# Editing a minibinder against a Hymenobacter helix-turn-helix transcriptional regulator

Target sequence: MTRKRIIMDWYALSDMAAVREIGRNLQLIRLNQDISQQELAVQTGVSRFTISQVENGRPASTLTLVQLLRALGRLDVLEVLEESATISPLQAARLVGQQRQRARRRDEDASTTGL

Starting binder, 71 residues: SVAEELAAAYELDDELVRIFDGINQALDAMEADPSISKETVDKAYDIKNRIQQPIDDIMHDLHSRLRRRLQ

Predicted starting complex, target first:
Amino acid sequence: MTRKRIIMDWYALSDMAAVREIGRNLQLIRLNQDISQQELAVQTGVSRFTISQVENGRPASTLTLVQLLRALGRLDVLEVLEESATISPLQAARLVGQQRQRARRRDEDASTTGL
Amino acid sequence: SVAEELAAAYELDDELVRIFDGINQALDAMEADPSISKETVDKAYDIKNRIQQPIDDIMHDLHSRLRRRLQ
Repeated sequence: MTRKRIIMDWYALSDMAAVREIGRNLQLIRLNQDISQQELAVQTGVSRFTISQVENGRPASTLTLVQLLRALGRLDVLEVLEESATISPLQAARLVGQQRQRARRRDEDASTTGL
Repeated sequence: SVAEELAAAYELDDELVRIFDGINQALDAMEADPSISKETVDKAYDIKNRIQQPIDDIMHDLHSRLRRRLQ
């Protein structure tokens, strides 16, 4: 069985080629909403020149990437970066139990006055 | 007026985009050419990125100055 591959193989890309592919996908996100580069520039304060070059493979700062995605209403793209620590349920319970408590012990669970 | 200066800034953006469109088209052609190595294509993009960085700084400063005058 032989299939044409239409899925990008990111591991075959150099870092710079991967940056260019990110730019192309940002461009597609913008075009799919019928938003011009100029409209995006006005919304973000990022110059149209910068937006054009980012879409053509200029490395963008993380801040610029967030600004563009926010203006496009697509911060959900960043959810692919979410990661959870691999910790045991016991370790998780210990961490939750510790960080809110500043060693104040005097029946403070109810947090009502005069208790 | 600030409105006239904004129009001029937008026109500078447009001119810069047209200049770099030619460069980007040449780079795309290099990337599509199997006789040109990936390393050579990456070096060509790196040169473009280093050239455009000071231009980005200039345009960012210009737009920032004009936006402050609107507010």

The binder lays two helices across the regulator. Its Leu16, Val17, Phe20 and Ile55 gather around target Phe49, while acidic side chains pair with target Arg20, Arg48 and Arg58.

All structures and binding effects here are computed, with nothing measured experimentally. Each round edits the parent sequence, meaning the best design so far.

## Round 1: Gln53→Leu

Binder Gln53, on helix 2, has no lasting contact with the target. What does leucine do here?

Result: Predicted binding is weaker, and the edit is dropped. The variant cannot be placed reliably on the target, and the contacts do not explain why.

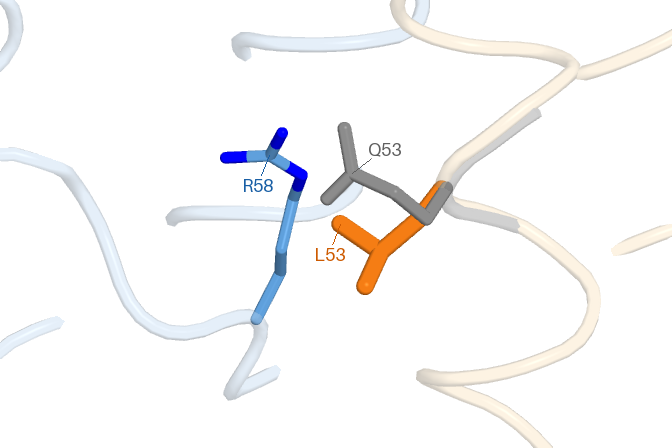
Binder Gln53→Leu, with the old side chain gray, the new one orange and target Arg58 blue. In every panel, a dashed line is a polar contact in that particular model; the discussion ignores those that don't recur across predictions.

## Round 2: Tyr45→Glu

Binder Tyr45, on helix 2, rests against target Arg20. How does a negative charge compare with the ring?

Result: The edit is predicted to be harmful, so tyrosine stays. No dependable binding arrangement emerges. Charge attraction may not compensate for losing the ring's broad packing surface.

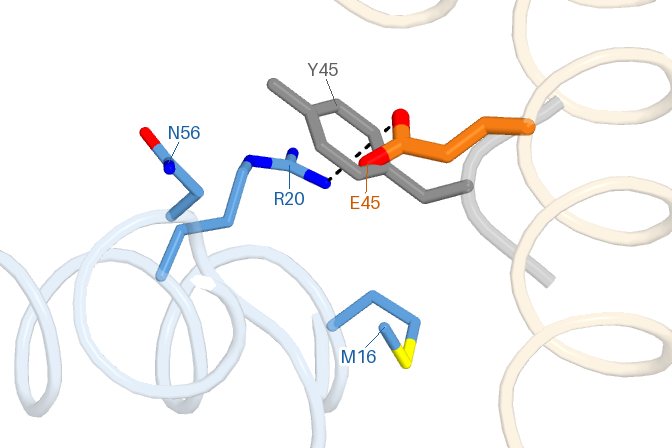
Binder Tyr45→Glu with target Met16, Arg20 and Asn56.

## Round 3: Asp14→Ile and Gln52→Met

Binder Asp14, on helix 1, forms a salt bridge with target Arg48. Binder Gln52, on helix 2, meets target Gln53 and Arg58. What if both become hydrophobic?

Result: Predicted affinity falls, and the parent sequence stands. The binder's placement becomes uncertain. Losing the salt bridge is a plausible cause, though the edits are not tested separately.

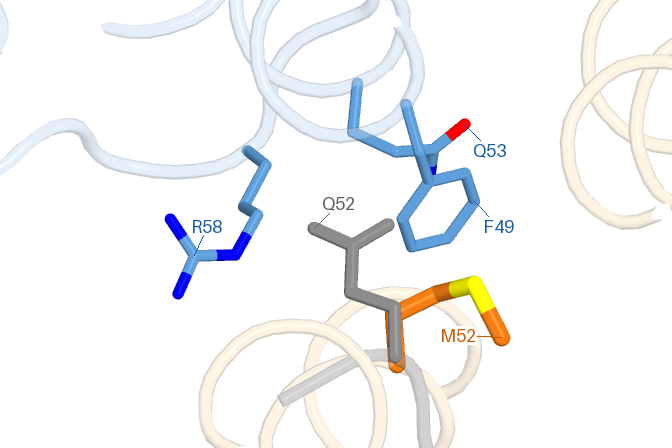
Binder Gln52→Met with target Phe49, Gln53 and Arg58.

## Round 4: Tyr10→Lys, Val17→Phe and Glu31→Ala

Along binder helix 1, Tyr10 touches target Gln38, Val17 sits against target Arg48 and Phe49, and Glu31 pairs with target Arg20. How does replacing all three play out?

Result: The combination is predicted to weaken binding and is discarded. No convincing complex is found. Phenylalanine may crowd valine's space, and alanine cannot keep the salt bridge, but neither can be singled out.

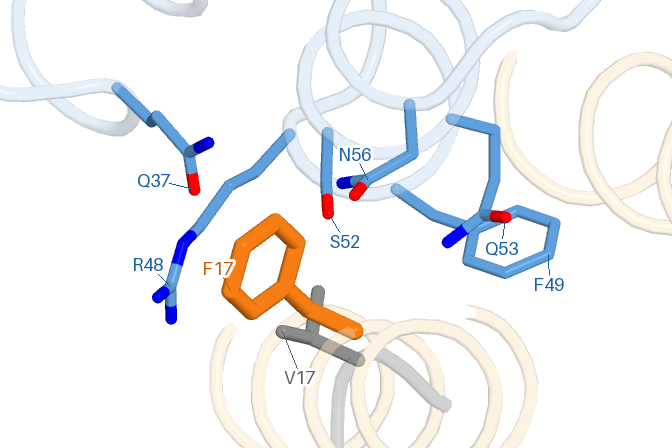
Binder Val17→Phe, overlaid on the parent's pose, with target residues including Arg48, Phe49 and Ser52.

## Round 5: Met59→His

Binder Met59, on helix 2, only grazes target Ser47. Does histidine change anything?

Result: Predicted binding is about the same, so the parent sequence is retained. The histidine lies against target Phe49, a new contact that brings no evident benefit.

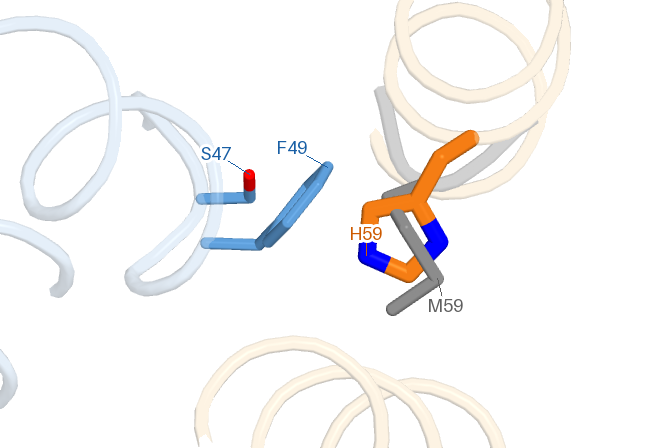
Binder Met59→His with target Ser47 and Phe49.

## Round 6: Gln52→Val and Asp56→Ser

On binder helix 2, Gln52 contacts target Gln53 and Arg58. Binder Asp56 touches target Phe49, hydrogen-bonds to target Thr50 and forms a salt bridge with target Arg58. What happens with smaller side chains?

Result: Predicted binding is stronger, and both edits enter the parent sequence. Binder Val52 keeps glutamine's partners and adds target Phe49, while Ser56 only brushes aspartate's. Elsewhere, binder Asn24 gains a hydrogen bond to target Gln53, and binder Asn49 bonds to the backbone of target Gly57 and meets target Arg58. The pair may let the helices settle more snugly, offsetting the lost salt bridge.

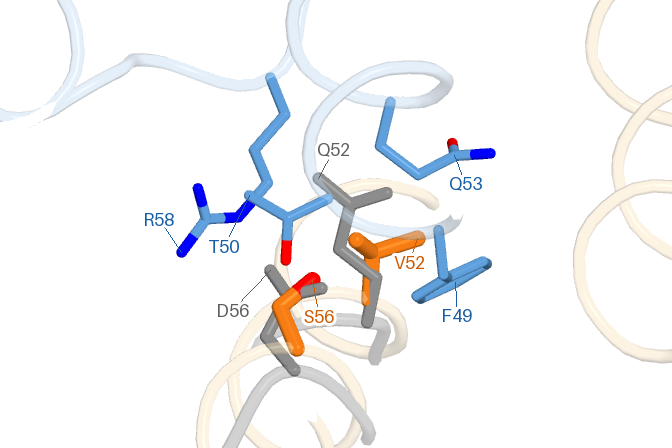
Binder Gln52→Val and Asp56→Ser with target Phe49, Thr50, Gln53 and Arg58.

## Round 7: Leu16→Gly, Asp42→Pro and Arg67→Glu

Binder Leu16 touches target Phe49. On binder helix 2, Asp42 engages target Ser14, Met16 and Arg20, while Arg67 meets target Gly45 and hydrogen-bonds to the backbone of target Val42. How do these replacements fare?

Result: Predicted affinity falls sharply, and none is kept. The binder has no well-defined position. Lost hydrophobic packing, lost polar bonds and helix disruption by glycine or proline could all contribute.

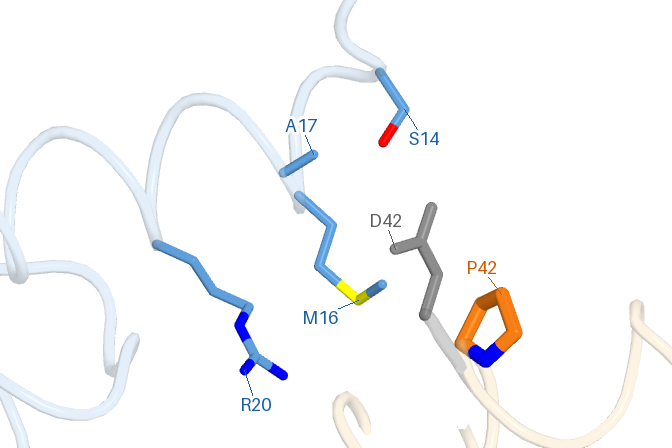
Binder Asp42→Pro with target Ser14, Met16, Ala17 and Arg20.

## Round 8: Asp28→Tyr and Asp42→Trp

Binder Asp28, on helix 1, forms a salt bridge with target Arg24. Binder Asp42 forms another with target Arg20 and hydrogen-bonds to target Ser14. What do aromatic rings do here?

Result: The pair is predicted to be very harmful and is rejected. The modelled complex is unreliable. This arginine-bearing patch probably favors compact acids over bulky, uncharged rings.

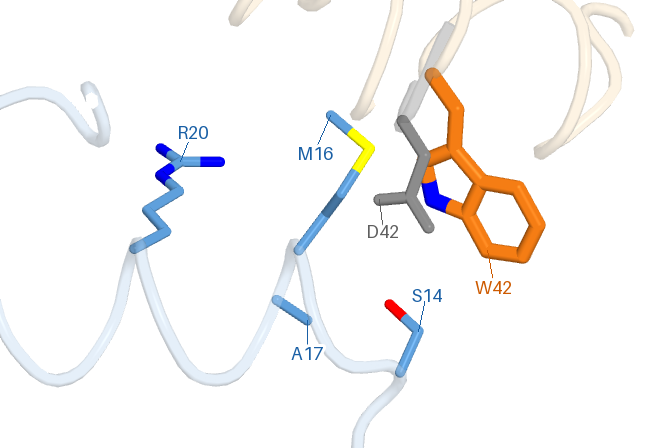
Binder Asp42→Trp with target Ser14, Met16, Ala17 and Arg20.

## Round 9: Asp46→Gly

Binder Asp46, on helix 2, leans on target Met16. Does removing its side chain matter?

Result: The edit is predicted to be harmless, but offers no gain and is not adopted. Glycine hardly reaches target Met16. Binder Tyr10 also leaves target Gln38, and binder Asn24 loses its hydrogen bond to target Gln53, suggesting some slack in these contacts.

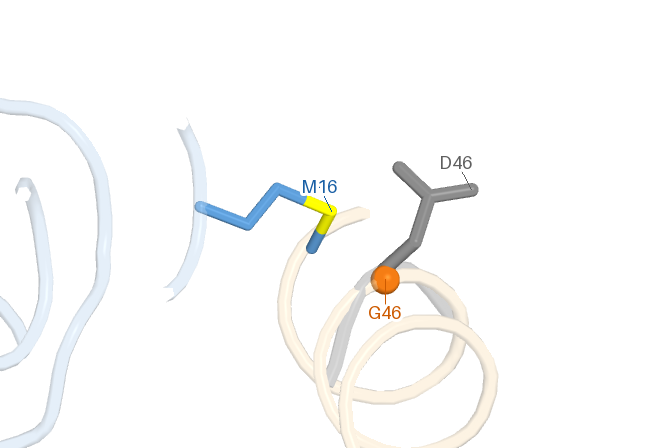
Binder Asp46→Gly with target Met16.

## Round 10: Leu16→Ile

Binder Leu16, on helix 1, presses against target Phe49. How does its isomer compare?

Result: Predicted binding is weaker, so leucine remains. Isoleucine still meets target Phe49, but the hydrogen bond from binder Asn24 to target Gln53 disappears. That loss is tolerated in round 9, so it is an incomplete explanation. Branching nearer the backbone may subtly alter the fit.

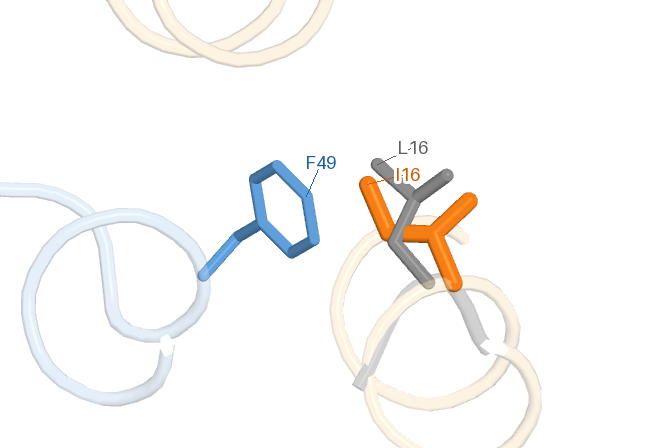
Binder Leu16→Ile with target Phe49.

## Round 11: Val17→Asp and Phe20→Lys

Binder Val17 contacts target Arg48, Phe49 and Ser52. One helical turn along, binder Phe20 contacts target Phe49 and Gln53. What if both carry charges?

Result: The edits are predicted to weaken binding greatly and are dropped. No trustworthy placement is found. Burying charges against target Phe49 is probably costly, even with target Arg48 nearby as a possible partner for aspartate.

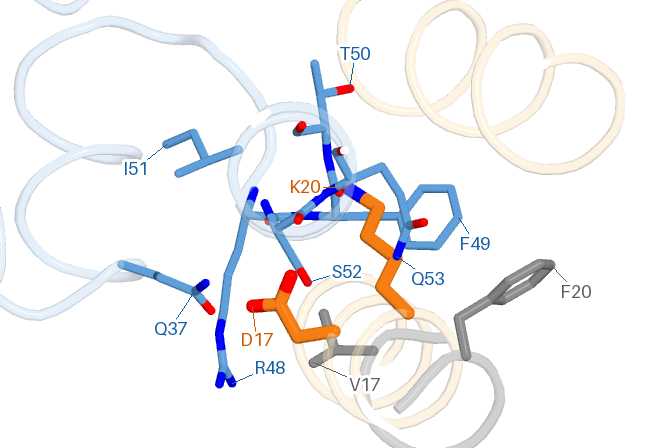
Binder Val17→Asp and Phe20→Lys, overlaid on the parent's pose, with target residues including Arg48, Phe49 and Gln53.

## Round 12: Ile55→Trp

Binder Ile55 reaches target Phe49 from helix 2. What does a much larger side chain do?

Result: Predicted affinity is essentially unchanged, and isoleucine stays. Tryptophan keeps the contact, and binder Ser56 gains a hydrogen bond to target Thr50. There seems to be room for bulk here, but little reward.

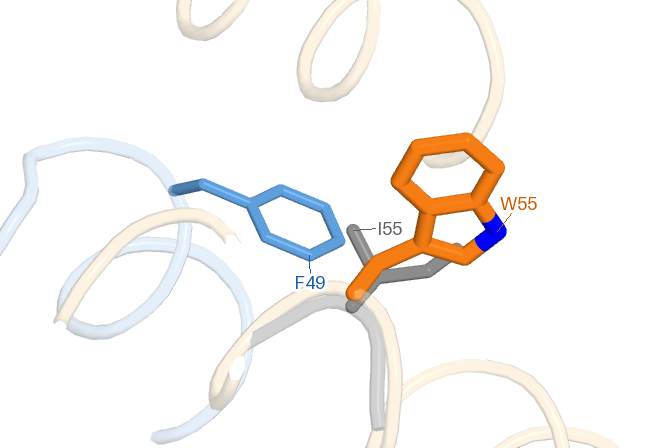
Binder Ile55→Trp with target Phe49.

## Round 13: Arg18→Asp, His60→Asn and Ser64→Arg

Binder Arg18, on helix 1, and Ser64, on helix 2, make no consistent target contact. Binder His60 just skims target Gly45. What comes of editing all three?

Result: The set is predicted to be helpful and joins the parent sequence. Binder Asn60 hydrogen-bonds to target Thr50 and to both the backbone and side chain of target Ser47. Binder Ser56 also bonds to target Thr50. Binder Asp18 stays out of contact, and Arg64 only grazes target Gly45. Asparagine's amide, both a donor and an acceptor, plausibly suits these hydroxyl groups, but its contribution is not isolated.

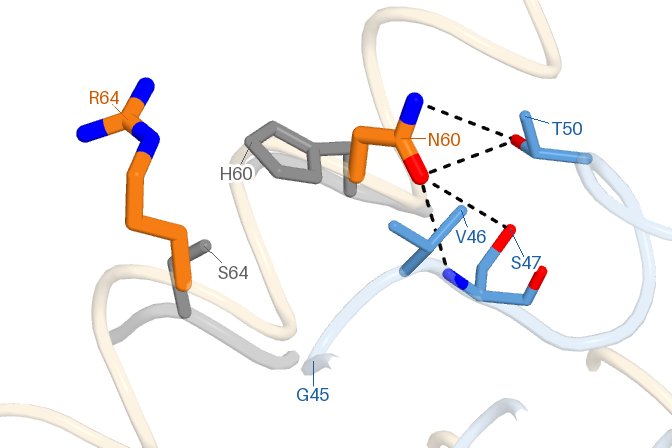
Binder His60→Asn and Ser64→Arg with target Gly45, Val46, Ser47 and Thr50.

## Round 14: Tyr45→Glu and Arg67→Tyr

Binder Tyr45 lies against target Arg20. Binder Arg67 touches target Gly45 and hydrogen-bonds to the backbone of target Val42. How do these edits behave together?

Result: Predicted affinity falls, and neither is kept. Binder Glu45 makes a salt bridge with target Arg20, while binder Tyr67 rests on target Val42 and Gly45 without the backbone bond. Other contacts shift, with binder Asp42 losing its bond to target Ser14. As round 2 suggests, glutamate may be a poor trade for the ring, though either edit could contribute.

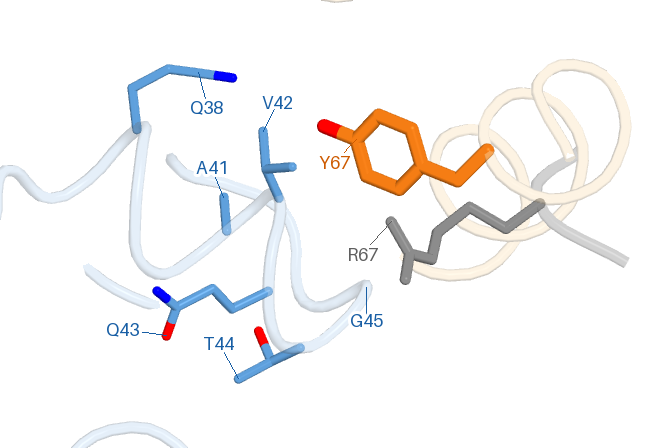
Binder Arg67→Tyr with target residues including Ala41, Val42 and Gly45.

## Round 15: Gly22→Pro

Binder Gly22 sits in helix 1 with no regular target partner. What does proline do there?

Result: The edit is predicted to strengthen binding and is carried forward. Proline also lacks a target partner, and binder Phe20 loses touch with target Gln53, so the contacts do not explain the gain. Proline usually disrupts helices, but here it might restrict the backbone favorably.

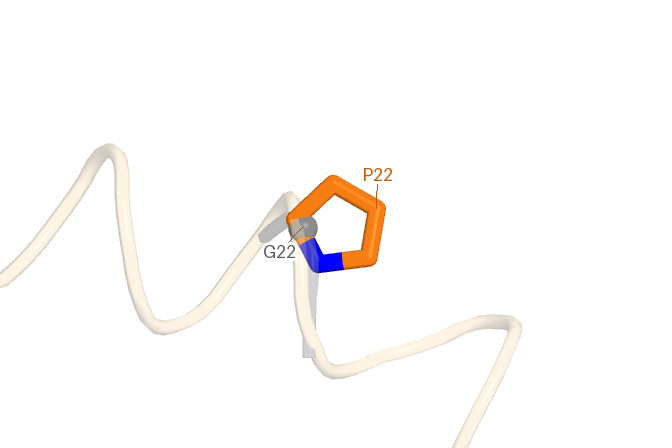
Binder Gly22→Pro, with no target residue near enough to draw.

## Round 16: Pro54→Ala

Binder Pro54, within helix 2, has no persistent target contact. How does alanine compare?

Result: Predicted binding is weaker, so proline stays. Alanine gains no contact, while binder Tyr10, Asp13 and Ser56 lose interactions with target Val42, Ser47 and Thr50, respectively. The proline may shape the helix in a way that positions distant side chains.

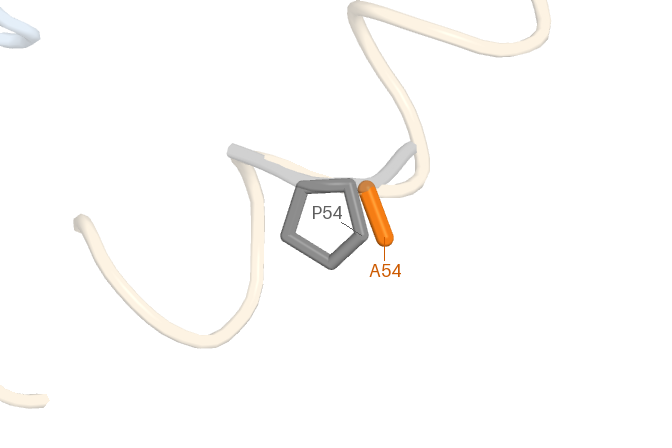
Binder Pro54→Ala, with no target residue near enough to draw.

## Round 17: Gln53→Leu

In the current parent sequence, binder Gln53 lightly brushes target Arg58 and Pro59. What does leucine do in this setting?

Result: Predicted binding is about level, and the edit is not adopted. Leucine settles against target Arg58, but binder Asn49 loses that contact and binder Ser56 trades a hydrogen bond to target Thr50 for packing. Gains and losses may cancel. The contrast with round 1 suggests that an edit's effect depends on the surrounding sequence.

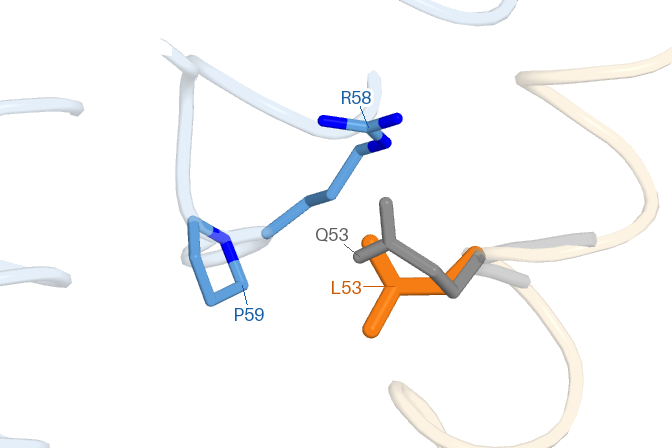
Binder Gln53→Leu with target Arg58 and Pro59.

## The final design

The best design comes from round 15 and carries Arg18→Asp, Gly22→Pro, Gln52→Val, Asp56→Ser, His60→Asn and Ser64→Arg. Its predicted binding is far stronger than the starting binder's, and its interface is modelled with confidence.

Final sequence: SVAEELAAAYELDDELVDIFDPINQALDAMEADPSISKETVDKAYDIKNRIVQPISDIMNDLHRRLRRRLQ

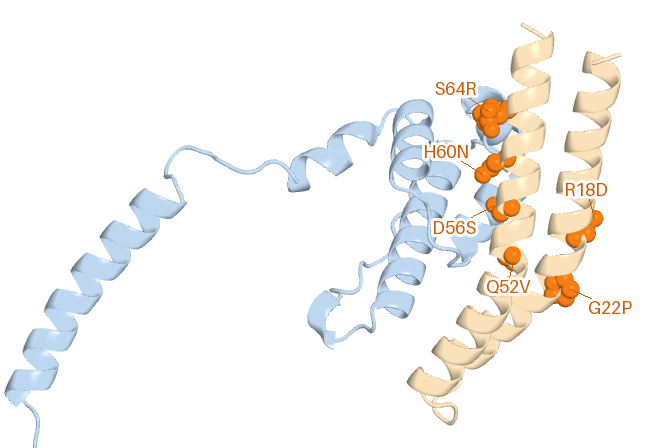
The final complex, with the target pale blue, the binder pale orange and side chains that differ from the start as orange spheres.

## What this target wants

The predictions favor a hydrophobic cradle for target Phe49, built from binder Leu16, Val17, Phe20, Val52 and Ile55. Shape appears to matter: position 16 prefers leucine to isoleucine, whereas 55 accepts tryptophan.

Beside this core, the favored design uses small polar side chains, binder Ser56 and Asn60, to hydrogen-bond with the target's Ser47 and Thr50 patch, although each arrives alongside other edits. Binder acids meet the target's arginines: Asp14 with Arg48, Glu31 with Arg20 and Arg24, Asp42 with Arg20, and Asp57 with Arg58. The predictions also favor binder Tyr45 over glutamate, and prolines at 22 and 54 despite their lack of target contacts.

Combinations that put charges in the core, replace salt-bridging acids with nonpolar or aromatic residues, or remove binder Arg67's bond to the target backbone are predicted to weaken binding. Those are the changes to avoid, with the caveat that none is tested alone.